# Minibinder design against a bacterial nucleotidyltransferase

Target, a bacterial nucleotidyltransferase (possibly one domain of it): MHPLIETHRDELKALALRFRVRSIKVFGSMARDDGDESSDVDLLVEAEPGTSGFVLGEMQMEAQDLLGRPVDLVTPAALHPLVRARVLDEARSL

Starting binder: SMAEELLELIGALKRARAALERELDRLAAQIAALPPGSPRRERLERKYGDVAFARNYVIAAIKLAKRFRREEQRRERRERGLPPN

All structures and binding effects here are computed predictions, and none comes from an experimental measurement.

## 1. D50S

D50S, in binder helix 2, is expected to hurt. The aspartate hydrogen-bonds to the backbone of target G53 and F54, whereas the serine variant has no reliable docking position. The shorter, uncharged side chain may hold that backbone less well here. The starting design remains the baseline.

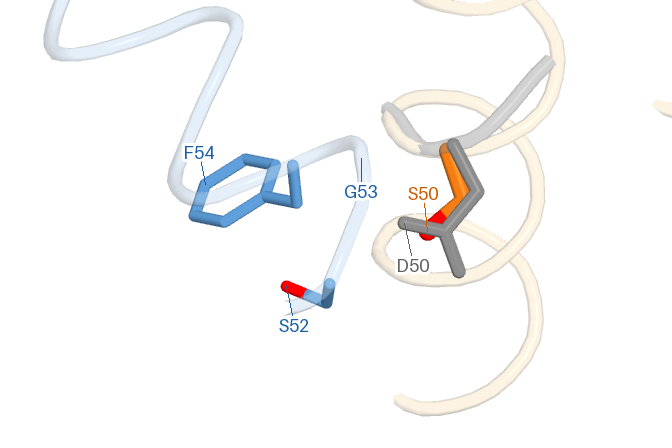
D50S beside target S52, G53 and F54, with the old side chain gray, the new one orange and target residues blue. These views use one predicted model apiece and draw its polar contacts as dashes; the text goes by what most predictions agree on, which may be fewer bonds.

## 2. F53M

F53M, also in helix 2, is a large predicted loss. The phenylalanine lies against target G53, L56, G57 and L73; with methionine, the binder's placement is uncertain. Glycines leave a helix surface exposed, which a flat ring probably covers better than a flexible chain.

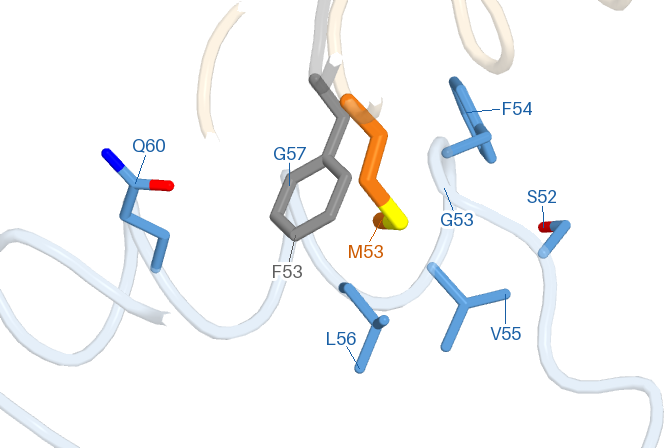
F53M laid onto the earlier pose, near target G53, L56 and G57.

## 3. D50M

With D50M, predicted binding is sharply reduced. Methionine cannot reproduce aspartate's hydrogen bonds to the backbone of target G53 and F54, and no clear binding mode emerges. The site seems to need a small polar group.

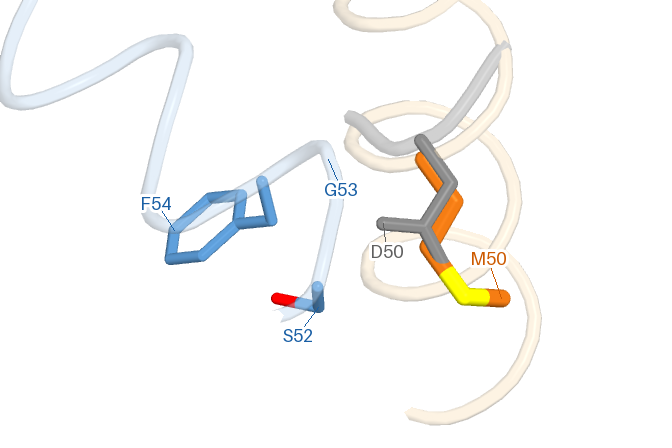
D50M overlaid on the earlier pose, beside target S52, G53 and F54.

## 4. L9A

L9A, in binder helix 1, is far inferior by the score. Leucine rests on target H80 and L82, while the alanine variant cannot be placed reliably. A methyl group is probably too short to cover this patch.

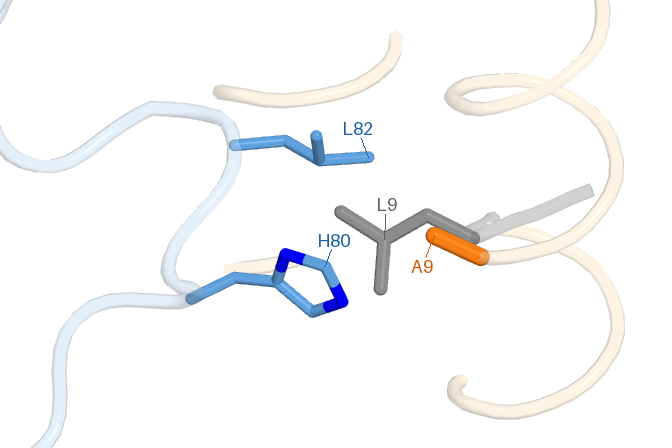
L9A with target H80 and L82.

## 5. A60L

A60L, in helix 2, is a predicted loss. Alanine sits against target D72, and docking becomes uncertain with leucine. A larger hydrophobic group may crowd this acidic strand residue, which also forms a salt bridge with binder K63.

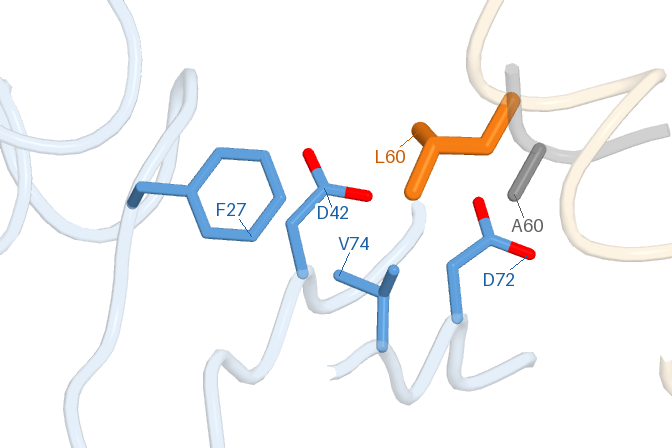
A60L near target F27, D42, D72 and V74.

## 6. G49S+Y57D+A60Y+R67Y

G49S+Y57D+A60Y+R67Y, all in helix 2, is expected to hurt badly. In the baseline, binder Y57 packs against target V74 and A78 and hydrogen-bonds to the backbone of target T75, A78 and L79. Binder G49 grazes target G53 and F54, binder A60 meets target D72, and binder R67 pairs with target E90 despite the nearby positive charge of target R32.

The variant has no dependable placement. Lost packing, crowding and a missing salt bridge are all plausible causes, but this step cannot separate them.

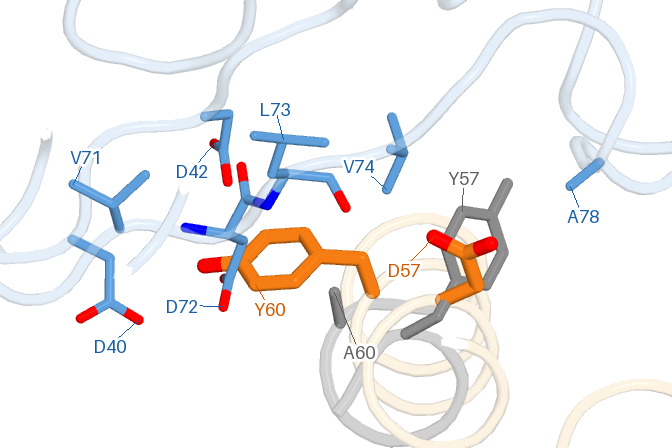
A60Y and Y57D laid onto the earlier pose, near target D72, V74 and A78.

## 7. Y57N+L64K+R67K+F68N

Y57N+L64K+R67K+F68N brings a large predicted loss. Further along helix 2 from Y57, binder L64 covers target F27, V83 and V87, and binder F68 covers target V83, R86 and V87. R67K keeps its charge, but the other edits put polar groups against largely hydrophobic surface. Together, that may explain why the variant finds no clear position.

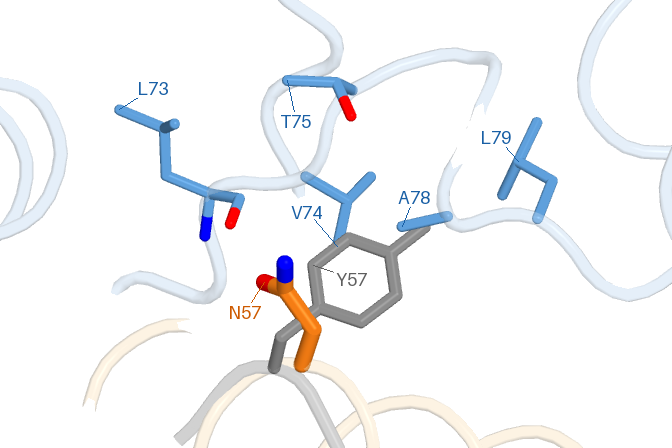
Y57N near target V74, T75, A78 and L79.

## 8. L64F

Predicted binding is greatly reduced by L64F. Leucine fits against target F27, V83 and V87, whereas phenylalanine leaves the complex poorly defined. Both are hydrophobic, so size and shape probably matter here.

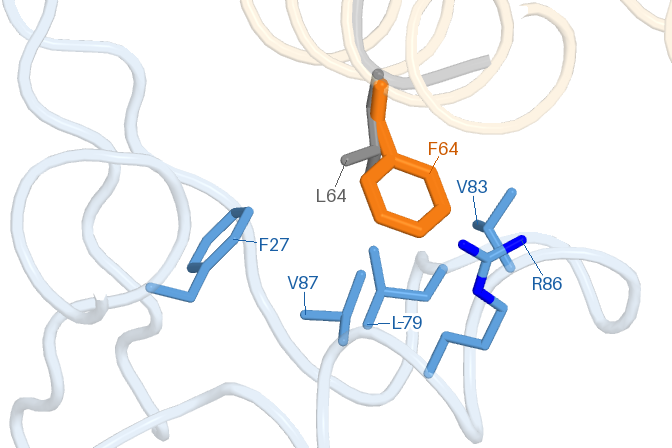
L64F overlaid on the earlier pose, among target F27, V83 and V87.

## 9. L6V

L6V, in helix 1, is far inferior by the score. Leucine touches target L82, and the valine variant has no trustworthy docked arrangement. Valine's shorter reach or weaker helix preference could be responsible. The starting design is still the baseline.

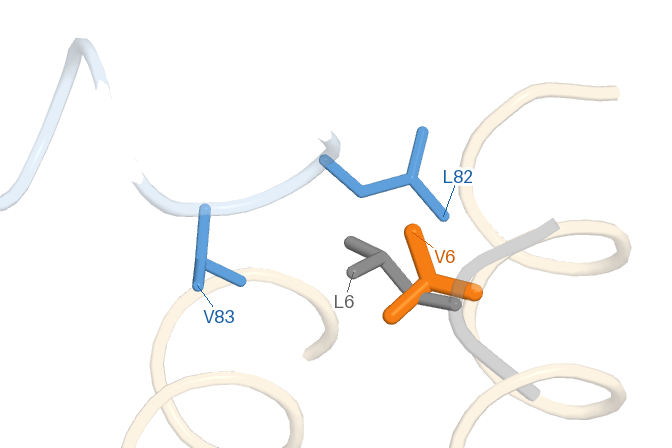
L6V laid onto the earlier pose, beside target L82 and V83.

## 10. F68V

F68V, in helix 2, is a predicted gain and becomes the baseline. Valine keeps the packing against target V83 and R86 but no longer reaches target V87. Elsewhere, binder M2 leaves target L82, binder L64 leaves target F27, and binder Y57 loses its hydrogen bond to the target L79 backbone. These losses do not explain the gain.

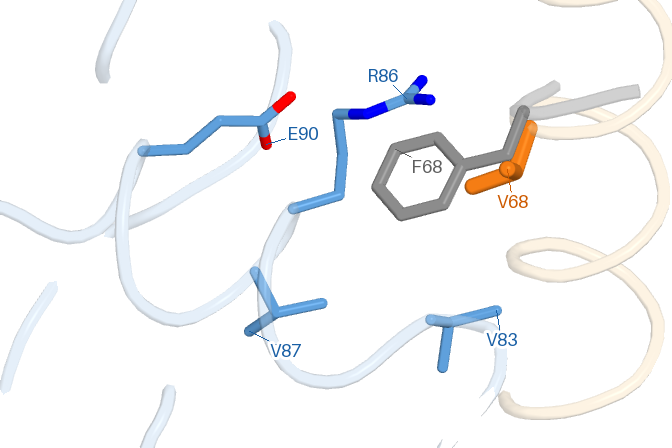
F68V with target V83, R86, V87 and E90.

## 11. A61E

With A61E, in helix 2, predicted binding is greatly improved. Alanine has no lasting target contact, while glutamate hydrogen-bonds to the backbone of target H80. Binder N56 also gains a hydrogen bond to target Q60, and binder Y57 regains its bond to the target L79 backbone.

The carboxylate likely anchors this target loop by accepting a bond from a backbone amide, steadying the neighbouring contacts. The baseline is now F68V+A61E.

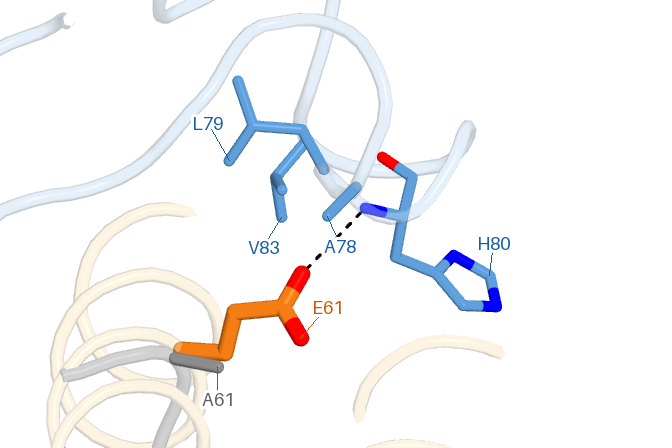
A61E beside target A78, L79, H80 and V83.

## 12. E5I+R46I+D50Y+F53R

E5I+R46I+D50Y+F53R, spanning both helices, is a large predicted loss. Binder E5 and R46 only brush target L82 and F54, respectively. Binder D50 bonds to the backbone of target G53 and F54, and binder F53 covers the adjacent glycine surface. The variant cannot be docked with confidence. Steps 1 to 3 cast suspicion on the edits at 50 and 53, though neither is isolated here.

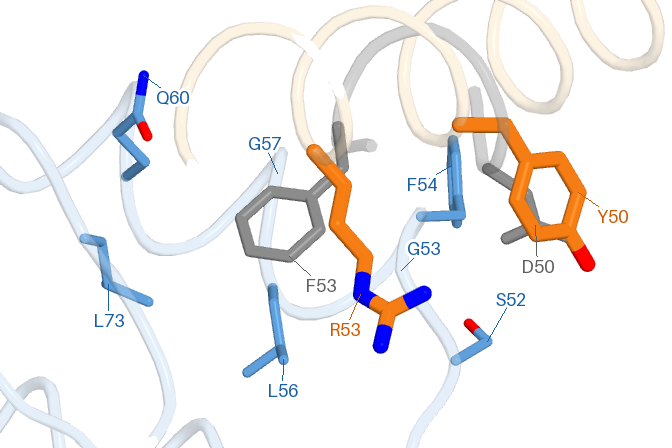
F53R and D50Y near target G53, F54, L56 and G57.

## 13. Y57M

Y57M leaves predicted binding essentially unchanged and is not carried forward. Methionine keeps the packing against target V74 and A78 but gives up tyrosine's hydrogen bonds to the backbone of target T75 and L79. With binder E61 present, packing appears to be this position's main job.

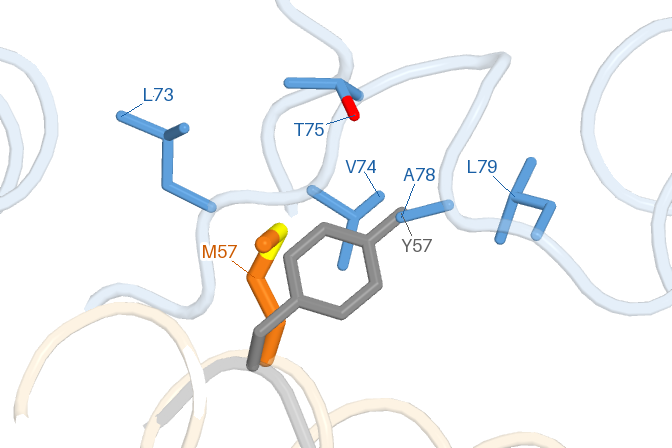
Y57M with target V74, T75, A78 and L79.

## 14. L9V

L9V is inferior by the score, so the baseline stands. Valine still touches target H80 but loses target L82. Binder Y57 and E61 gain packing against target L79, while binder N56 loses its bond to target Q60. As with alanine, insufficient reach is a plausible cause.

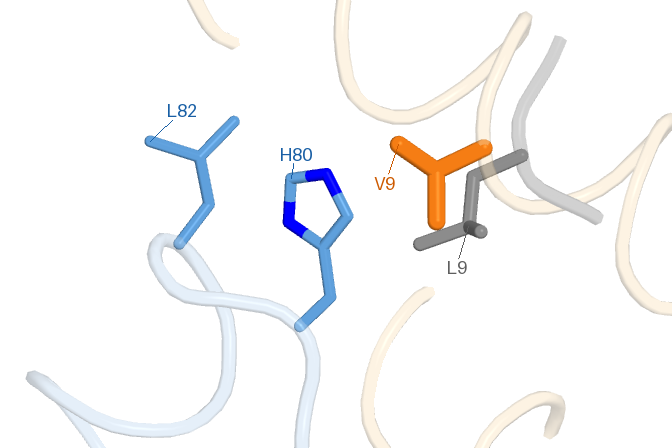
L9V beside target H80 and L82.

## 15. D50Y

On its own, D50Y is expected to hurt severely. Aspartate's bonds to the backbone of target G53 and F54 disappear, and tyrosine makes no stable contact in return. Binder F53 also leaves target L73, and binder N56 and Y57 lose their respective bonds to target Q60 and L79. The bulky ring may unsettle this stretch of helix 2.

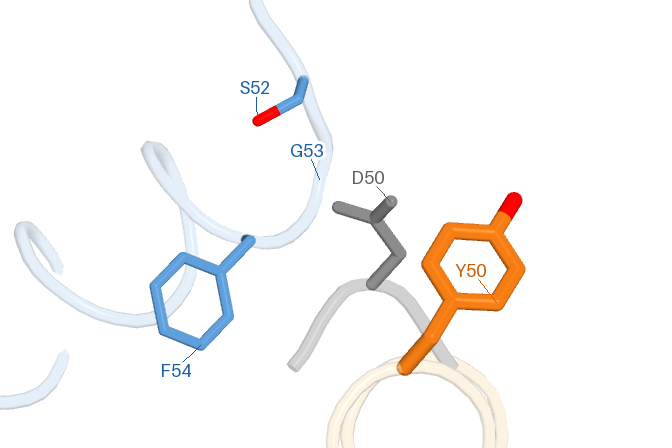
D50Y near target S52, G53 and F54.

## 16. V68F

The reversion V68F is about level by the score, and the baseline keeps valine. By now valine touches only target R86. Phenylalanine adds target V83 and V87, while binder L6 loses target L82. Valine's advantage in step 10 therefore seems to depend on the rest of the binder.

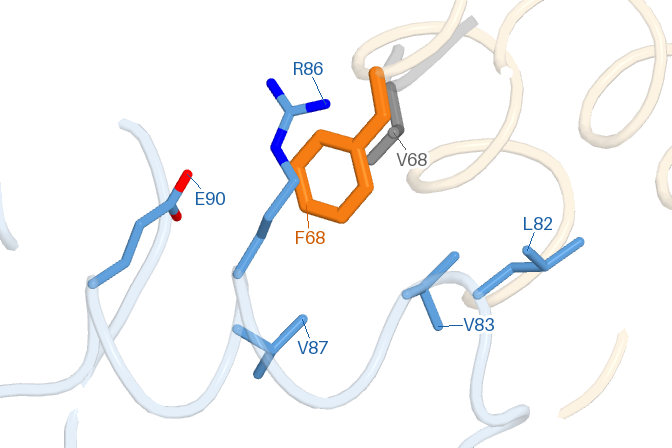
V68F with target L82, V83, R86 and V87.

## 17. L9E

L9E gives a large predicted loss. Like valine, glutamate keeps target H80 and loses target L82, so those contacts cannot explain the greater penalty. Placing a charge beside a hydrophobic patch may be the added cost.

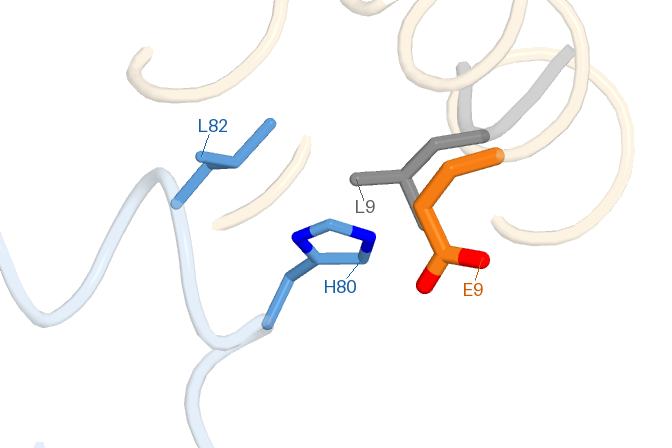
L9E near target H80 and L82.

## 18. L6F+D50S+Y57M+V68F

L6F+D50S+Y57M+V68F is expected to help and becomes the baseline. Binder F6 takes over leucine's contact with target L82. Binder S50 keeps the backbone bond to target F54 and packs against target G53 instead of bonding to it. Binder M57 retains target V74 and A78 without tyrosine's hydrogen bonds, and binder F68 extends from target R86 to V83 and V87.

Elsewhere, binder M2 gains target L82 as binder L9 loses it, and binder E61 adds packing against target L79 and V83. No single edit earns the credit: Y57M and V68F are each neutral alone, D50S is a predicted loss in the starting design, and L6F is never tried separately.

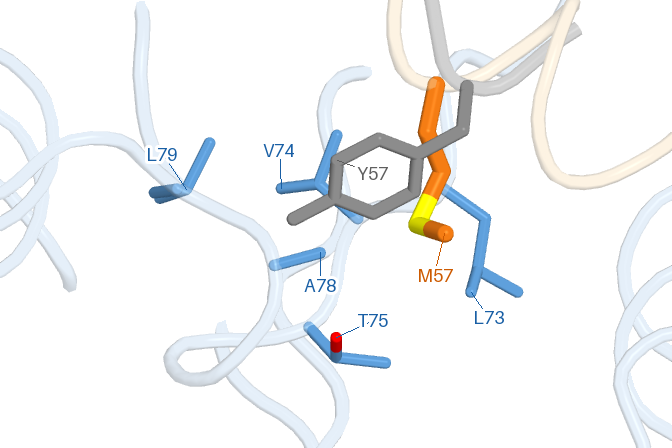
Y57M beside target L73, V74, T75, A78 and L79.

## Final design

The best design carries L6F+D50S+Y57M+A61E, with position 68 back at phenylalanine. It is far superior to the start by the score, and its interface is confidently predicted.

Final binder: SMAEEFLELIGALKRARAALERELDRLAAQIAALPPGSPRRERLERKYGSVAFARNMVIAEIKLAKRFRREEQRRERRERGLPPN

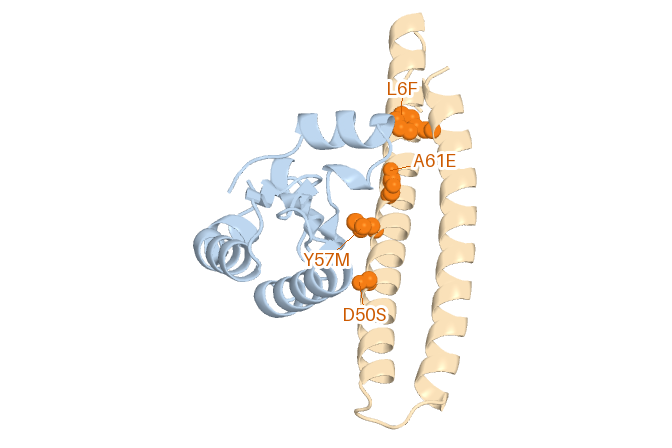
The final complex, with the target pale blue, the binder pale orange and side chains that differ from the start as orange spheres.

## What this target wants from a binder

The predictions favor hydrophobic packing held in place by hydrogen bonds to the target backbone. The clearest single gain is glutamate at binder position 61, reaching the backbone of target H80. Position 50 suits a small polar group at target G53 and F54: aspartate, or serine in the final combination.

For packing, the predictions favor phenylalanine at binder position 53 over the target's glycines, alanine at 60, and leucine at 9 and 64. Position 57 accepts tyrosine or methionine, 68 accepts phenylalanine or valine, and 6 takes leucine or, in combination, phenylalanine. Salt bridges persist from binder K63 to target D40 and D72, binder R67 to target E90, and binder E71 to target R86, though no step isolates their value.

The predictions disfavor bulky residues at binder position 50, larger ones at 60 and 64, methionine at 53, shorter side chains at 6 and 9, and a negative charge at 9.